Scientist: The target is the spermidine/putrescine import ATP-binding protein PotA.
Target sequence: MTNKQLKLINVSKYFNDFTAVNNISIDIEYGEFLTLLGPSGSGKTTTLNMVAGFENPSSGQILLEQQDITTVPPNKRNIGMVFQNYALFPHMTVFNNIAFPLKMRKISTKKIKKKTNEILELVKLPDLGERYPNQLSGGQQQRIALARALVFKPKILLMDEPLGALDKKLRDHMRLEIKHLQNNLNITVIYVTHDQEEALTMSDRIAIMNNGNIVQLDTPEKLYNSPAKLFVSNFIGESNSLKGKTIKADKDFIKIQTIHG
Starting nanobody, numbered sequentially along the chain: QVQLQESGGGLVQAGGSLRLSCAASGSIPYPLGMGWYRQAPGKEREFVAGIFFLDDEKYADSVKGRFTISRDNDTVYLQMNSLKPEDTAVYYCAAATRLSRYRPSGFEYWGQGTQVTVSS

A model of the two together, with the target as the first chain:
């Protein structure tokens, strides 16, 4: 059988008495777009941070291409990251923000210039290298953060609610661009969101997370067809009936919510 | 649509040089990889050289040190030095807009080909 690109094996994270992530396991294929979907406090961001190396698991293992990276520092994992706040250095130009990971890898100045200009072309911002982050729209900042995360050819790209700060219209546009870019590069993505529309439209699979657990991990089609009622129950806010009960899917209810979206 | 147009082929004596060029055009975004293949009479089409995402160059063993690939935006060039009669072939430009693990798994777009003939 084909080896998975990333495996989380019985991974838990505790903060004092609080269980943020409770014994989760996920296998991720090469080129897969996997979304962690859930409310605040579900464990989705903590899970992403453990893959990135910003949080150490309390127990379990993380394997990247069959190598245990559980205790490897973030800068040694060869993983790209896009933060919700983008985390661009405000005192550096766009060029220098994107070039930063290449400089840390001691790439020659000539190659840095060529690679940085190429990635700026890819994200459709070829002439913005001399600008500073405060001279950019939110959408442009997001594209620069994405360029920085990709310029060193990471094995995996992580995105933590990357569209959360954008208005609806720009968010819809950027969703399509992210998916198009991921498809063209065939890069593996782990995407964290609480937005059901993002998860259903962008993902190869969705891990629905609640209270530190994976409630269901399936394709969008299977989630839509069964058990979509658990999914819908979360959005109407009236029930604690998510405890793994099998409920016949209500496709029409999900479609109506997506249309209004 | 990405459209590819080769130029620069012709007849040259052994030891000579030629420079092929290939322009990719249309409303399609920046190609993520471009390269050259060749096909001699009665032979299968074979890879010659490619230039890929973030300036990653690859060459067939038979041309290393003699051929140099380069790129300027959506135009790719193949500088062919120290040409040999066995380099005689139709040379095809190819472009990829999709990668797998940062390499094209295949090329979606092909040119019509340009004849290179190397006489002894």
């Amino acid at each position: 059988m084909t080896n998975k690109q990333l495996k989380l094996i019985n991974v838990s994270k505790y903060f004092n008495d609080f269980t943020a992530v409770n014994n989760i396991s996920i296998d991720i294929e090469y080129g897969e777009f996997l979304t962690l979907l859930g409310p605040s406090g579900s464990g989705k961001t903590t899970t992403l941070n453990m893959v990135a190396g910003f949080e150490n698991p309390s127990s379990g293992q993380i394997l990247l291409e069959q190598q245990d990276i559980t205790t490897v520092p973030p800068n040694k994992r060869n993983i790209g990251m896009v933060f919700q706040n983008y985390a661009l250095f405000p005192h550096m130009t766009v060029f220098n923000n994107i070039a930063f990971p290449l400089k840390m890898r001691k790439i020659s100045t000539k190659k840095i210039k060529k690679k940085t200009n190429e990635i700026l072309e890819l994200v459709k911002l070829p002439d913005l290298g001399e600008r500073y982050p405060n001279q950019l729209s939110g959408g442009q900042q997001q594209r620069i953060a994405l360029a920085r995360a990709l310029v060193f050819k990471p094995k995996i790209l992580l995105m933590d609610e990357p569209l959360g700060a954008l208005d609806k219209k720009l968010r819809d546009h950027m969703r399509l661009e992210i998916k198009h870019l991921q498809n063209n590069l065939n890069i593996t993505v782990i995407y964290v969101t609480h937005d059901q529309e993002e998860a259903l439209t962008m993902s190869d699979r969705i891990a629905i997370m609640n209270n530190g657990n994976i409630v269901q991990l399936d394709t969008p089609e299977k989630l839509y067809n069964s058990p979509a009622k658990l999914f819908v129950s979360n959005f109407i806010g009236e029930s604690n009936s998510l405890k793994g009960k099998t409920i016949k899917a209500d496709k029409d209810f999900i479609k109506i919510q997506t249309i209004h979206g | 649509q990405v459209q590819l147009q080769e130029s620069g082929g012709g007849l040259v004596q052994a030891g000579g040089s030629l420079r092929l060029s290939c322009a990719a055009s249309g409303s399609i975004p920046y190609p993520l990889g471009m390269g050259w293949y060749r096909q001699a009479p009665g032979k299968e089409r074979e890879f010659v050289a490619g230039i890929f995402f973030l300036d990653d160059e690859k060459y067939a063993d038979s041309v290393k040190g003699r051929f140099t690939i380069s790129r300027d935006n959506d135009t790719v060039y193949l500088q062919m030095n120290s040409l040999k009669p066995e380099d005689t072939a139709v040379y095809y430009c190819a472009a990829a807009t999709r990668l797998s693990r940062y390499r094209p798994s295949g090329f979606e777009y092909w040119g019509q080909g340009t004849q290179v003939t190397v006489s002894s």
The structures and the effects on binding discussed here are all computed, plausible perhaps, but not measured. The first trial makes one replacement in CDR2 of the starting design, L54I. What happens?

Colleague: It is predicted to destabilize the complex, by a large margin. In the starting design, Leu54 packs on the target's Lys115, Glu118, Val151 and Lys153, while its backbone hydrogen-bonds to Lys115 and Glu118. With Ile54, the model no longer settles on a placement it can trust, so none of these contacts can be counted on. Isoleucine is just as greasy as leucine, so the likely issue is shape: its branch sits closer to the backbone and may not fit the same space. The starting design remains the best design so far.

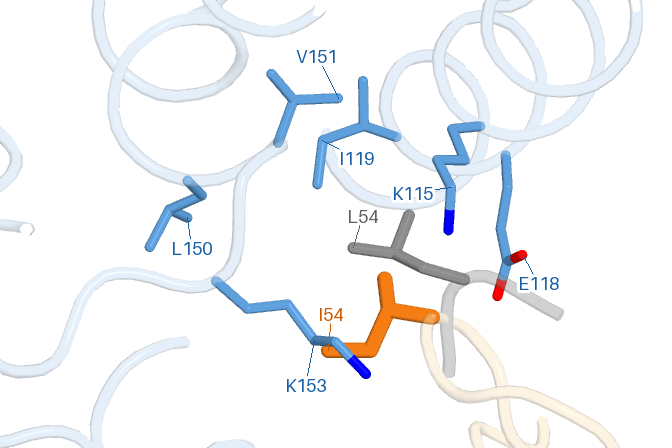
Close-up of L54I laid onto the earlier design's pose, with the old side chain in gray, the new one in orange, and the target's Lys115, Glu118, Ile119, Leu150, Val151 and Lys153 in blue. Here and below, any dashes link polar atoms that lie close in one sampled model; the text goes by what most predictions agree on, which may be fewer bonds.

Scientist: So Leu54 stays. The second trial moves to CDR1 and replaces a proline with an acid, P29D. Does that matter?

Colleague: Yes, this one is expected to enhance affinity. Pro29 makes no steady contact with the target, whereas Asp29 forms a hydrogen bond to the target's His180. The neighboring Tyr30 also gains packing on the target's Leu122. A plausible reason is that a polar, charged side chain can pair with the histidine, which proline's hydrocarbon ring cannot do. P29D is carried forward, and the design containing it is now the best design so far.

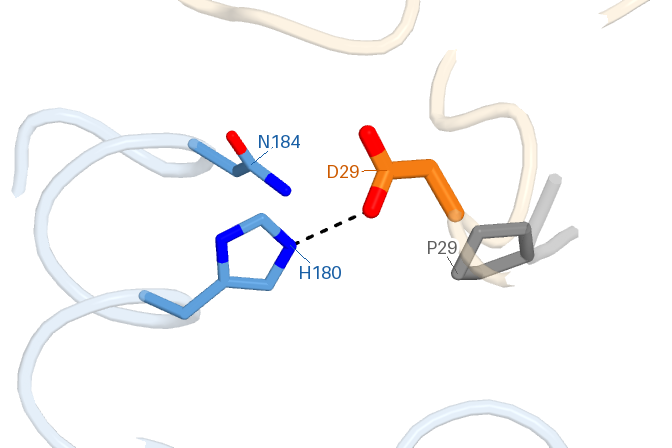
Close-up of P29D, with the target's His180 and Asn184 drawn.

Scientist: Next door, the third trial tests Y30R on that design. Can arginine stand in for tyrosine?

Colleague: In silico it performs about the same, so it isn't adopted. Tyr30 hydrogen-bonds to the target's Glu118 and packs on Glu118, Glu121 and Leu122. Arg30 keeps only the packing on Glu121. On contacts alone, one might expect a loss. Perhaps arginine's positive charge, set near two acidic target residues, makes up for the missing tyrosine contacts. Tyr30 stays.

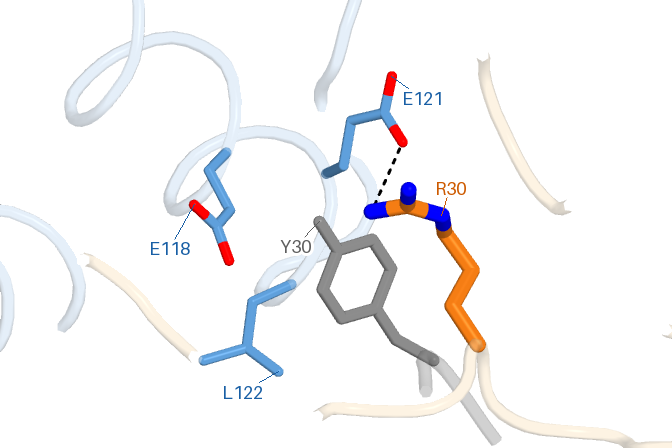
Close-up of Y30R, with the target's Glu118, Glu121 and Leu122 drawn.

Scientist: The fourth trial makes two conservative replacements together: D55E in CDR2 and L99M in CDR3. How does the pair do?

Colleague: It is predicted to bind worse. Asp55 has only slight contact with the target's Lys114 and Lys115, and the longer Glu55 reaches a salt bridge with Lys153. At the other position, Leu99 shares a backbone-to-backbone hydrogen bond with the target's Asn184 and packs on Leu185. Met99 keeps the hydrogen bond but loses the packing. That lost greasy contact may outweigh the new salt bridge, though the trial can't separate the two replacements. Neither is kept.

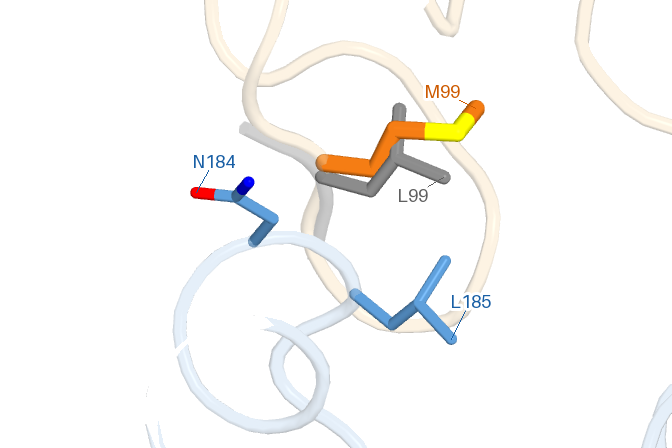
Close-up of L99M, with the target's Asn184 and Leu185 drawn.

Scientist: L99M returns in the fifth trial, this time beside R98L. Does the new partner change the picture?

Colleague: The pair is expected to hurt binding badly. Arg98 touches the target's Asn183 and Asn184 only lightly, and Leu99 has the contacts just described. With both replaced, the model gives no dependable pose, so there are no new contacts to interpret. R98L swaps a charged side chain for a greasy one beside two polar asparagines, which may be a poor match. L99M could contribute too, and the damage can't be divided between them. The P29D design still leads.

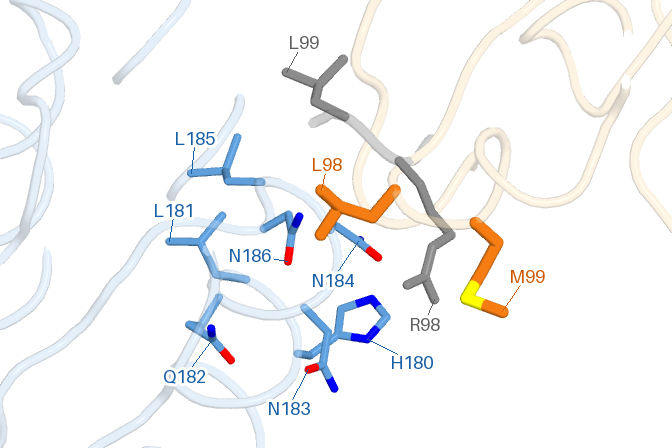
Close-up of R98L and L99M laid onto the earlier design's pose, with the target's His180, Leu181, Gln182, Asn183, Asn184, Leu185 and Asn186 drawn.

Scientist: The sixth trial revisits the aspartate gained earlier. It combines D29G in CDR1 with T97N in CDR3. What do the predictions say?

Colleague: The complex is predicted to be much less stable. Asp29 hydrogen-bonds to the target's His180, and glycine has no side chain with which to do that. Thr97 only grazes the target's Asn184. The modelled binding position becomes unreliable with both changes, so the fate of either contact is unclear. Losing the partner for His180 is a reasonable suspect, but T97N came along with it and may share the blame. Asp29 and Thr97 both remain.

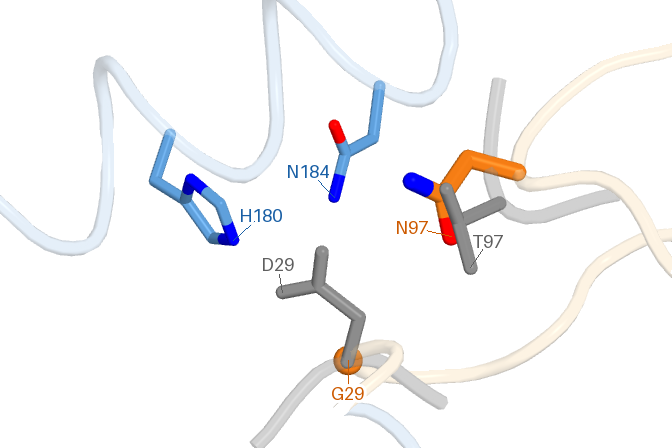
Close-up of D29G and T97N laid onto the earlier design's pose, with the target's His180 and Asn184 drawn.

Scientist: The seventh trial tests position 97 by itself, with T97V. Is valine, so similar in size, acceptable there?

Colleague: It underperforms the best design so far in silico. Yet the contacts give little sign of why: Val97 has the same slight contact with the target's Asn184 as Thr97 did, and Arg98 even gains packing on that asparagine. Valine does lack threonine's polar hydroxyl, which might matter, but nothing in the contacts confirms it. Threonine is retained.

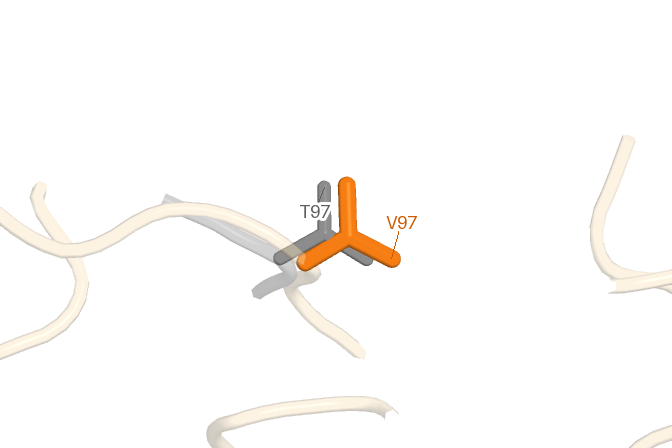
Close-up of T97V, in which no target residue is close enough to be drawn.

Scientist: Further along CDR3, the eighth trial pairs Y102D with S105R. What follows?

Colleague: Affinity is expected to drop. Tyr102 packs on the target's Lys153 and Pro154, and its side chain hydrogen-bonds to the backbone of Pro154. Asp102 makes no steady contact with the target. Ser105 had none to begin with, and Arg105 finds none either. Arg98 gains packing on Asn184, without rescuing the result. The loss of tyrosine's broad aromatic ring is a likely reason, although the two replacements weren't tested apart. Both are dropped.

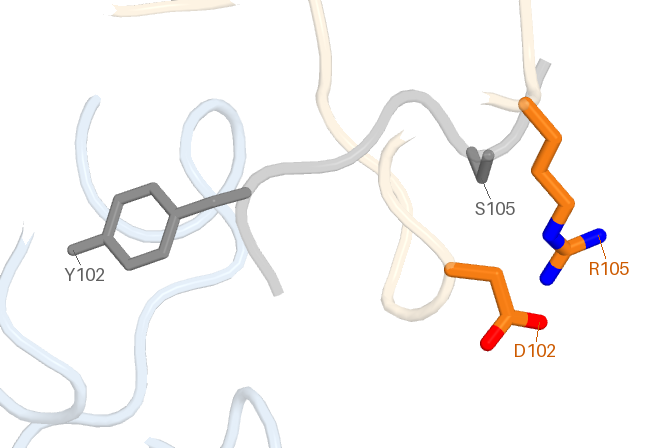
Close-up of Y102D and S105R, with the old binder laid onto the new pose and no target residue close enough to be drawn.

Scientist: The ninth trial again changes two loops at once, with Y30F in CDR1 and D55R in CDR2. How does it compare?

Colleague: It is predicted to bind far worse, and the model can't place the binder with confidence. Tyr30 had its hydrogen bond to the target's Glu118 and its packing on Glu118, Glu121 and Leu122; phenylalanine lacks the hydroxyl needed for that hydrogen bond. Asp55 lay lightly against Lys114 and Lys115. Putting a positive arginine near those lysines probably invites repulsion, but the trial doesn't show which replacement does more harm. Tyr30 and Asp55 stay.

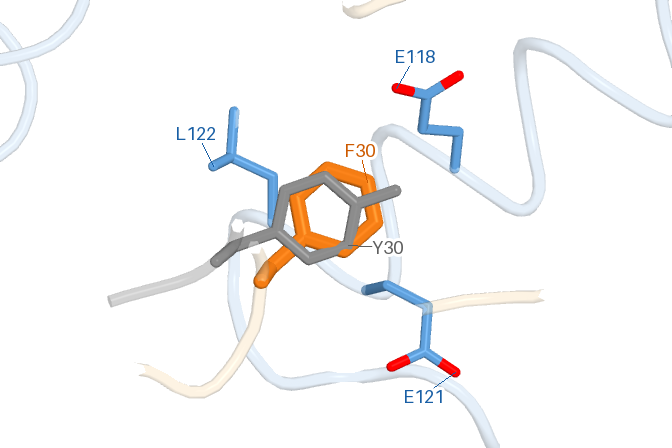
Close-up of Y30F laid onto the earlier design's pose, with the target's Glu118, Glu121 and Leu122 drawn.

Scientist: The tenth trial is a small one in CDR3, S100G. Does trimming that side chain do anything?

Colleague: Yes, it is expected to reduce affinity. Ser100 makes only marginal contact with the target's Asn186, and Gly100 does the same, while Arg98 picks up packing on Asn184. The contacts therefore don't account for the decline. Glycine's extra flexibility could leave the loop less well held, but that is a guess from general chemistry. Serine is kept.

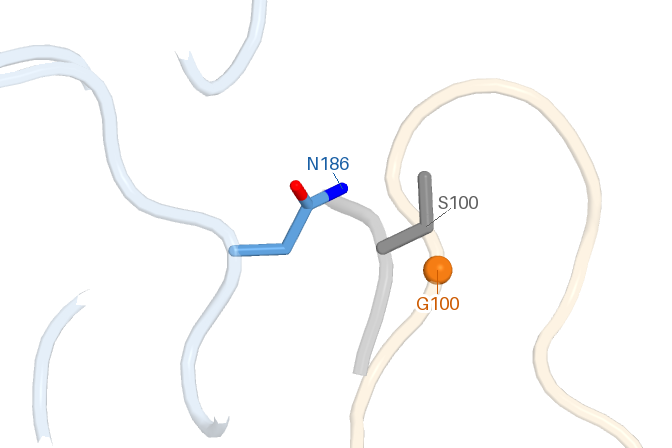
Close-up of S100G, with the target's Asn186 drawn.

Scientist: The eleventh trial returns to position 54 with a much bigger change, L54R. Could a long, charged side chain work in that spot?

Colleague: Not according to the predictions, which make the complex far less stable. Leu54's packing on the target's Lys115, Glu118, Val151 and Lys153, and its backbone hydrogen bonds to Lys115 and Glu118, can no longer be relied on, because no trustworthy pose emerges. Arginine is larger than leucine and brings a positive charge close to two lysines, so a clash of size or charge is plausible. Since L54I also fared far worse, charge can't be the whole story at this position. Leu54 stays.

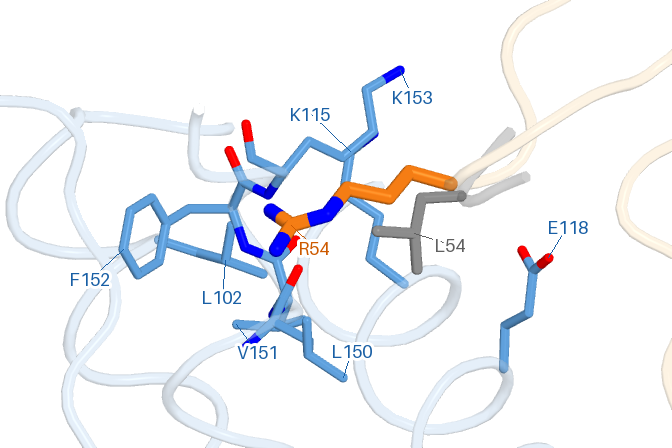
Close-up of L54R laid onto the earlier design's pose, with the target's Leu102, Lys115, Glu118, Leu150, Val151, Phe152 and Lys153 drawn.

Scientist: Position 53, just before it, comes up in the twelfth trial with F53Y. That adds a single hydroxyl to the ring. Is it tolerated?

Colleague: It is expected to hurt, and severely. Phe53 packs on the target's Ile119, Leu122 and Leu185. Tyr53 keeps Leu185 and adds Lys153, but loses Ile119 and Leu122. The change spreads: Tyr30 loses its packing on Leu122, and Tyr102 loses both its packing on Lys153 and its hydrogen bond to the backbone of Pro154. Arg98 gains packing on Asn184, which is small compensation. The polar hydroxyl probably sits poorly among greasy target side chains. Phe53 is retained.

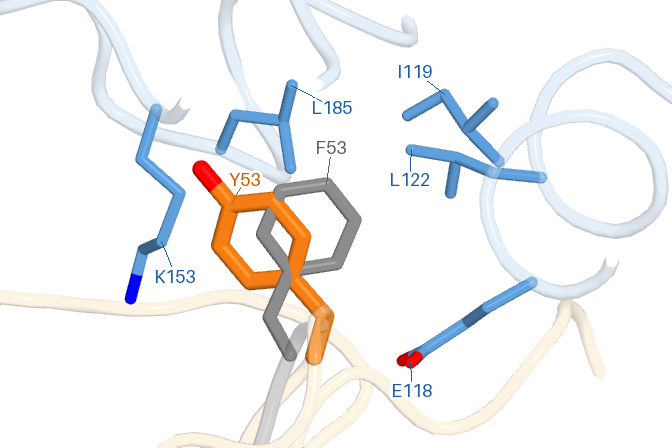
Close-up of F53Y, with the target's Glu118, Ile119, Leu122, Lys153 and Leu185 drawn.

Scientist: If polarity is the trouble, a purely greasy side chain might do. The thirteenth trial is F53L. Does it hold up?

Colleague: No, it too is predicted to bind far worse. The model loses its confident placement, so Phe53's packing on the target's Ile119, Leu122 and Leu185 can't be assumed to survive. Leucine is greasy but smaller and has no aromatic ring, so it may fill the space less completely. The best design so far is unchanged.

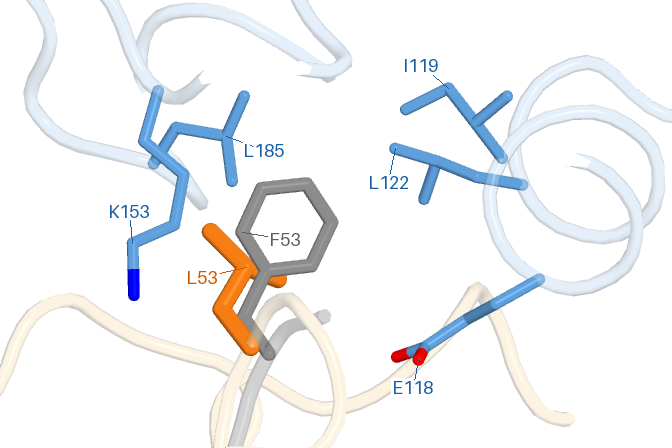
Close-up of F53L laid onto the earlier design's pose, with the target's Glu118, Ile119, Leu122, Lys153 and Leu185 drawn.

Scientist: The fourteenth trial puts another aliphatic side chain there, F53I, and adds an aromatic one in CDR3, L99F. Does the ring help from its new position?

Colleague: The pair underperforms by a wide margin in silico. Once more the predicted pose is too uncertain to read contacts from. At stake were Phe53's greasy packing and Leu99's backbone hydrogen bond with the target's Asn184 and packing on Leu185. Isoleucine, like leucine, is smaller than phenylalanine, which may leave the space underfilled. How much L99F adds to the harm is unknown. Both original residues stay.

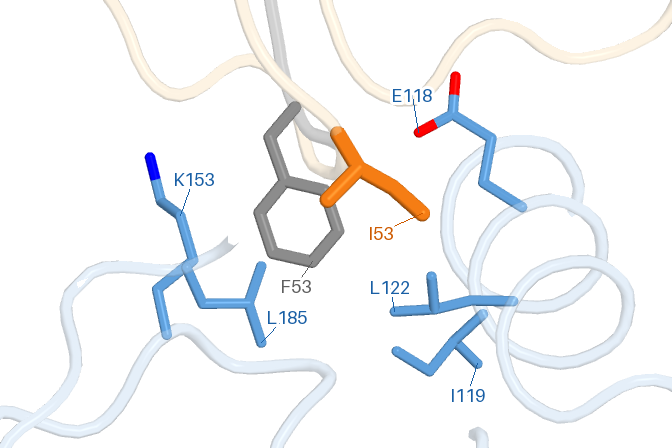
Close-up of F53I, with the target's Glu118, Ile119, Leu122, Lys153 and Leu185 drawn.

Scientist: The fifteenth trial stays in CDR3 and replaces two arginines, R98K and R101N. What is the effect?

Colleague: Together they are predicted to stabilize the complex, so both are carried forward. The contacts don't explain why. Lys98 touches the target's Asn183 and Asn184 as lightly as Arg98 did. Arg101 packed on the binder's own Tyr30, not on the target, and Asn101 makes no steady target contact. Leu99 even loses its packing on Leu185. Lys98 does preserve the positive charge, but the benefit can't be assigned to either replacement.

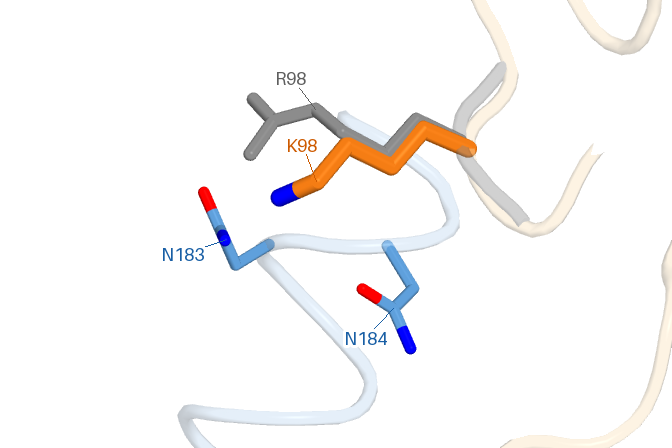
Close-up of R98K, with the target's Asn183 and Asn184 drawn.

Scientist: Which design comes out on top, then?

Colleague: The one from that last trial, carrying P29D, R98K and R101N. It is predicted to bind far better than the starting design, with moderate confidence in its modelled interface.
Final sequence: QVQLQESGGGLVQAGGSLRLSCAASGSIDYPLGMGWYRQAPGKEREFVAGIFFLDDEKYADSVKGRFTISRDNDTVYLQMNSLKPEDTAVYYCAAATKLSNYRPSGFEYWGQGTQVTVSS

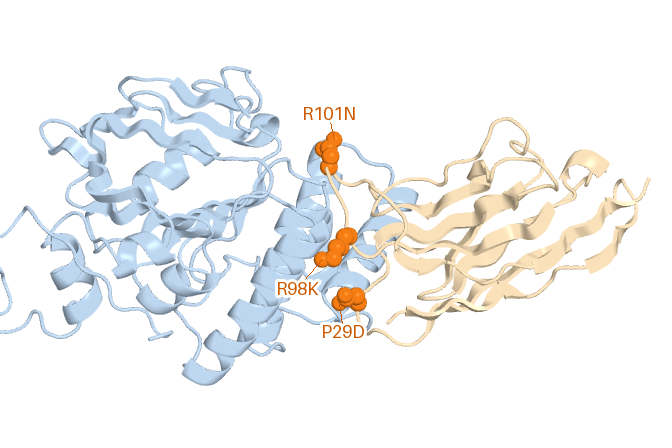
The whole final complex, with the target in pale blue, the binder in pale orange, and the side chains that differ from the start shown as orange spheres.

Scientist: What does this target seem to want from a binder?

Colleague: The predictions favor a greasy center in CDR2. Position 53 calls for phenylalanine, against the target's Ile119, Leu122 and Leu185: tyrosine and leucine each fare far worse alone, as does isoleucine alongside L99F. Position 54 calls for leucine itself, since both isoleucine and arginine do badly.

Around that center, the target offers many lysines, and acids suit them. In the final model, Asp55, Asp56 and Glu57 form salt bridges with Lys153, Lys111 and Lys114, respectively. Positions 56 and 57 were never varied, so their importance is untested. Adding positive charge here looks unwise, though D55R was tried only together with Y30F.

In CDR1, an aspartate at position 29 is favored for its contact with His180. Tyrosine serves well at position 30, but arginine is predicted to do about equally well. Leu32 packs on Asn184 and Leu185, and was never tested.

In CDR3, the predictions favor keeping Tyr102 for Lys153 and Pro154, and Leu99 for its backbone hydrogen bond with Asn184, with the caution that both were changed only in pairs. Thr97 and Ser100 are also best left alone, even though their contacts are slight. Lysine at 98 with asparagine at 101 is favored as a pair, for reasons the contacts leave open.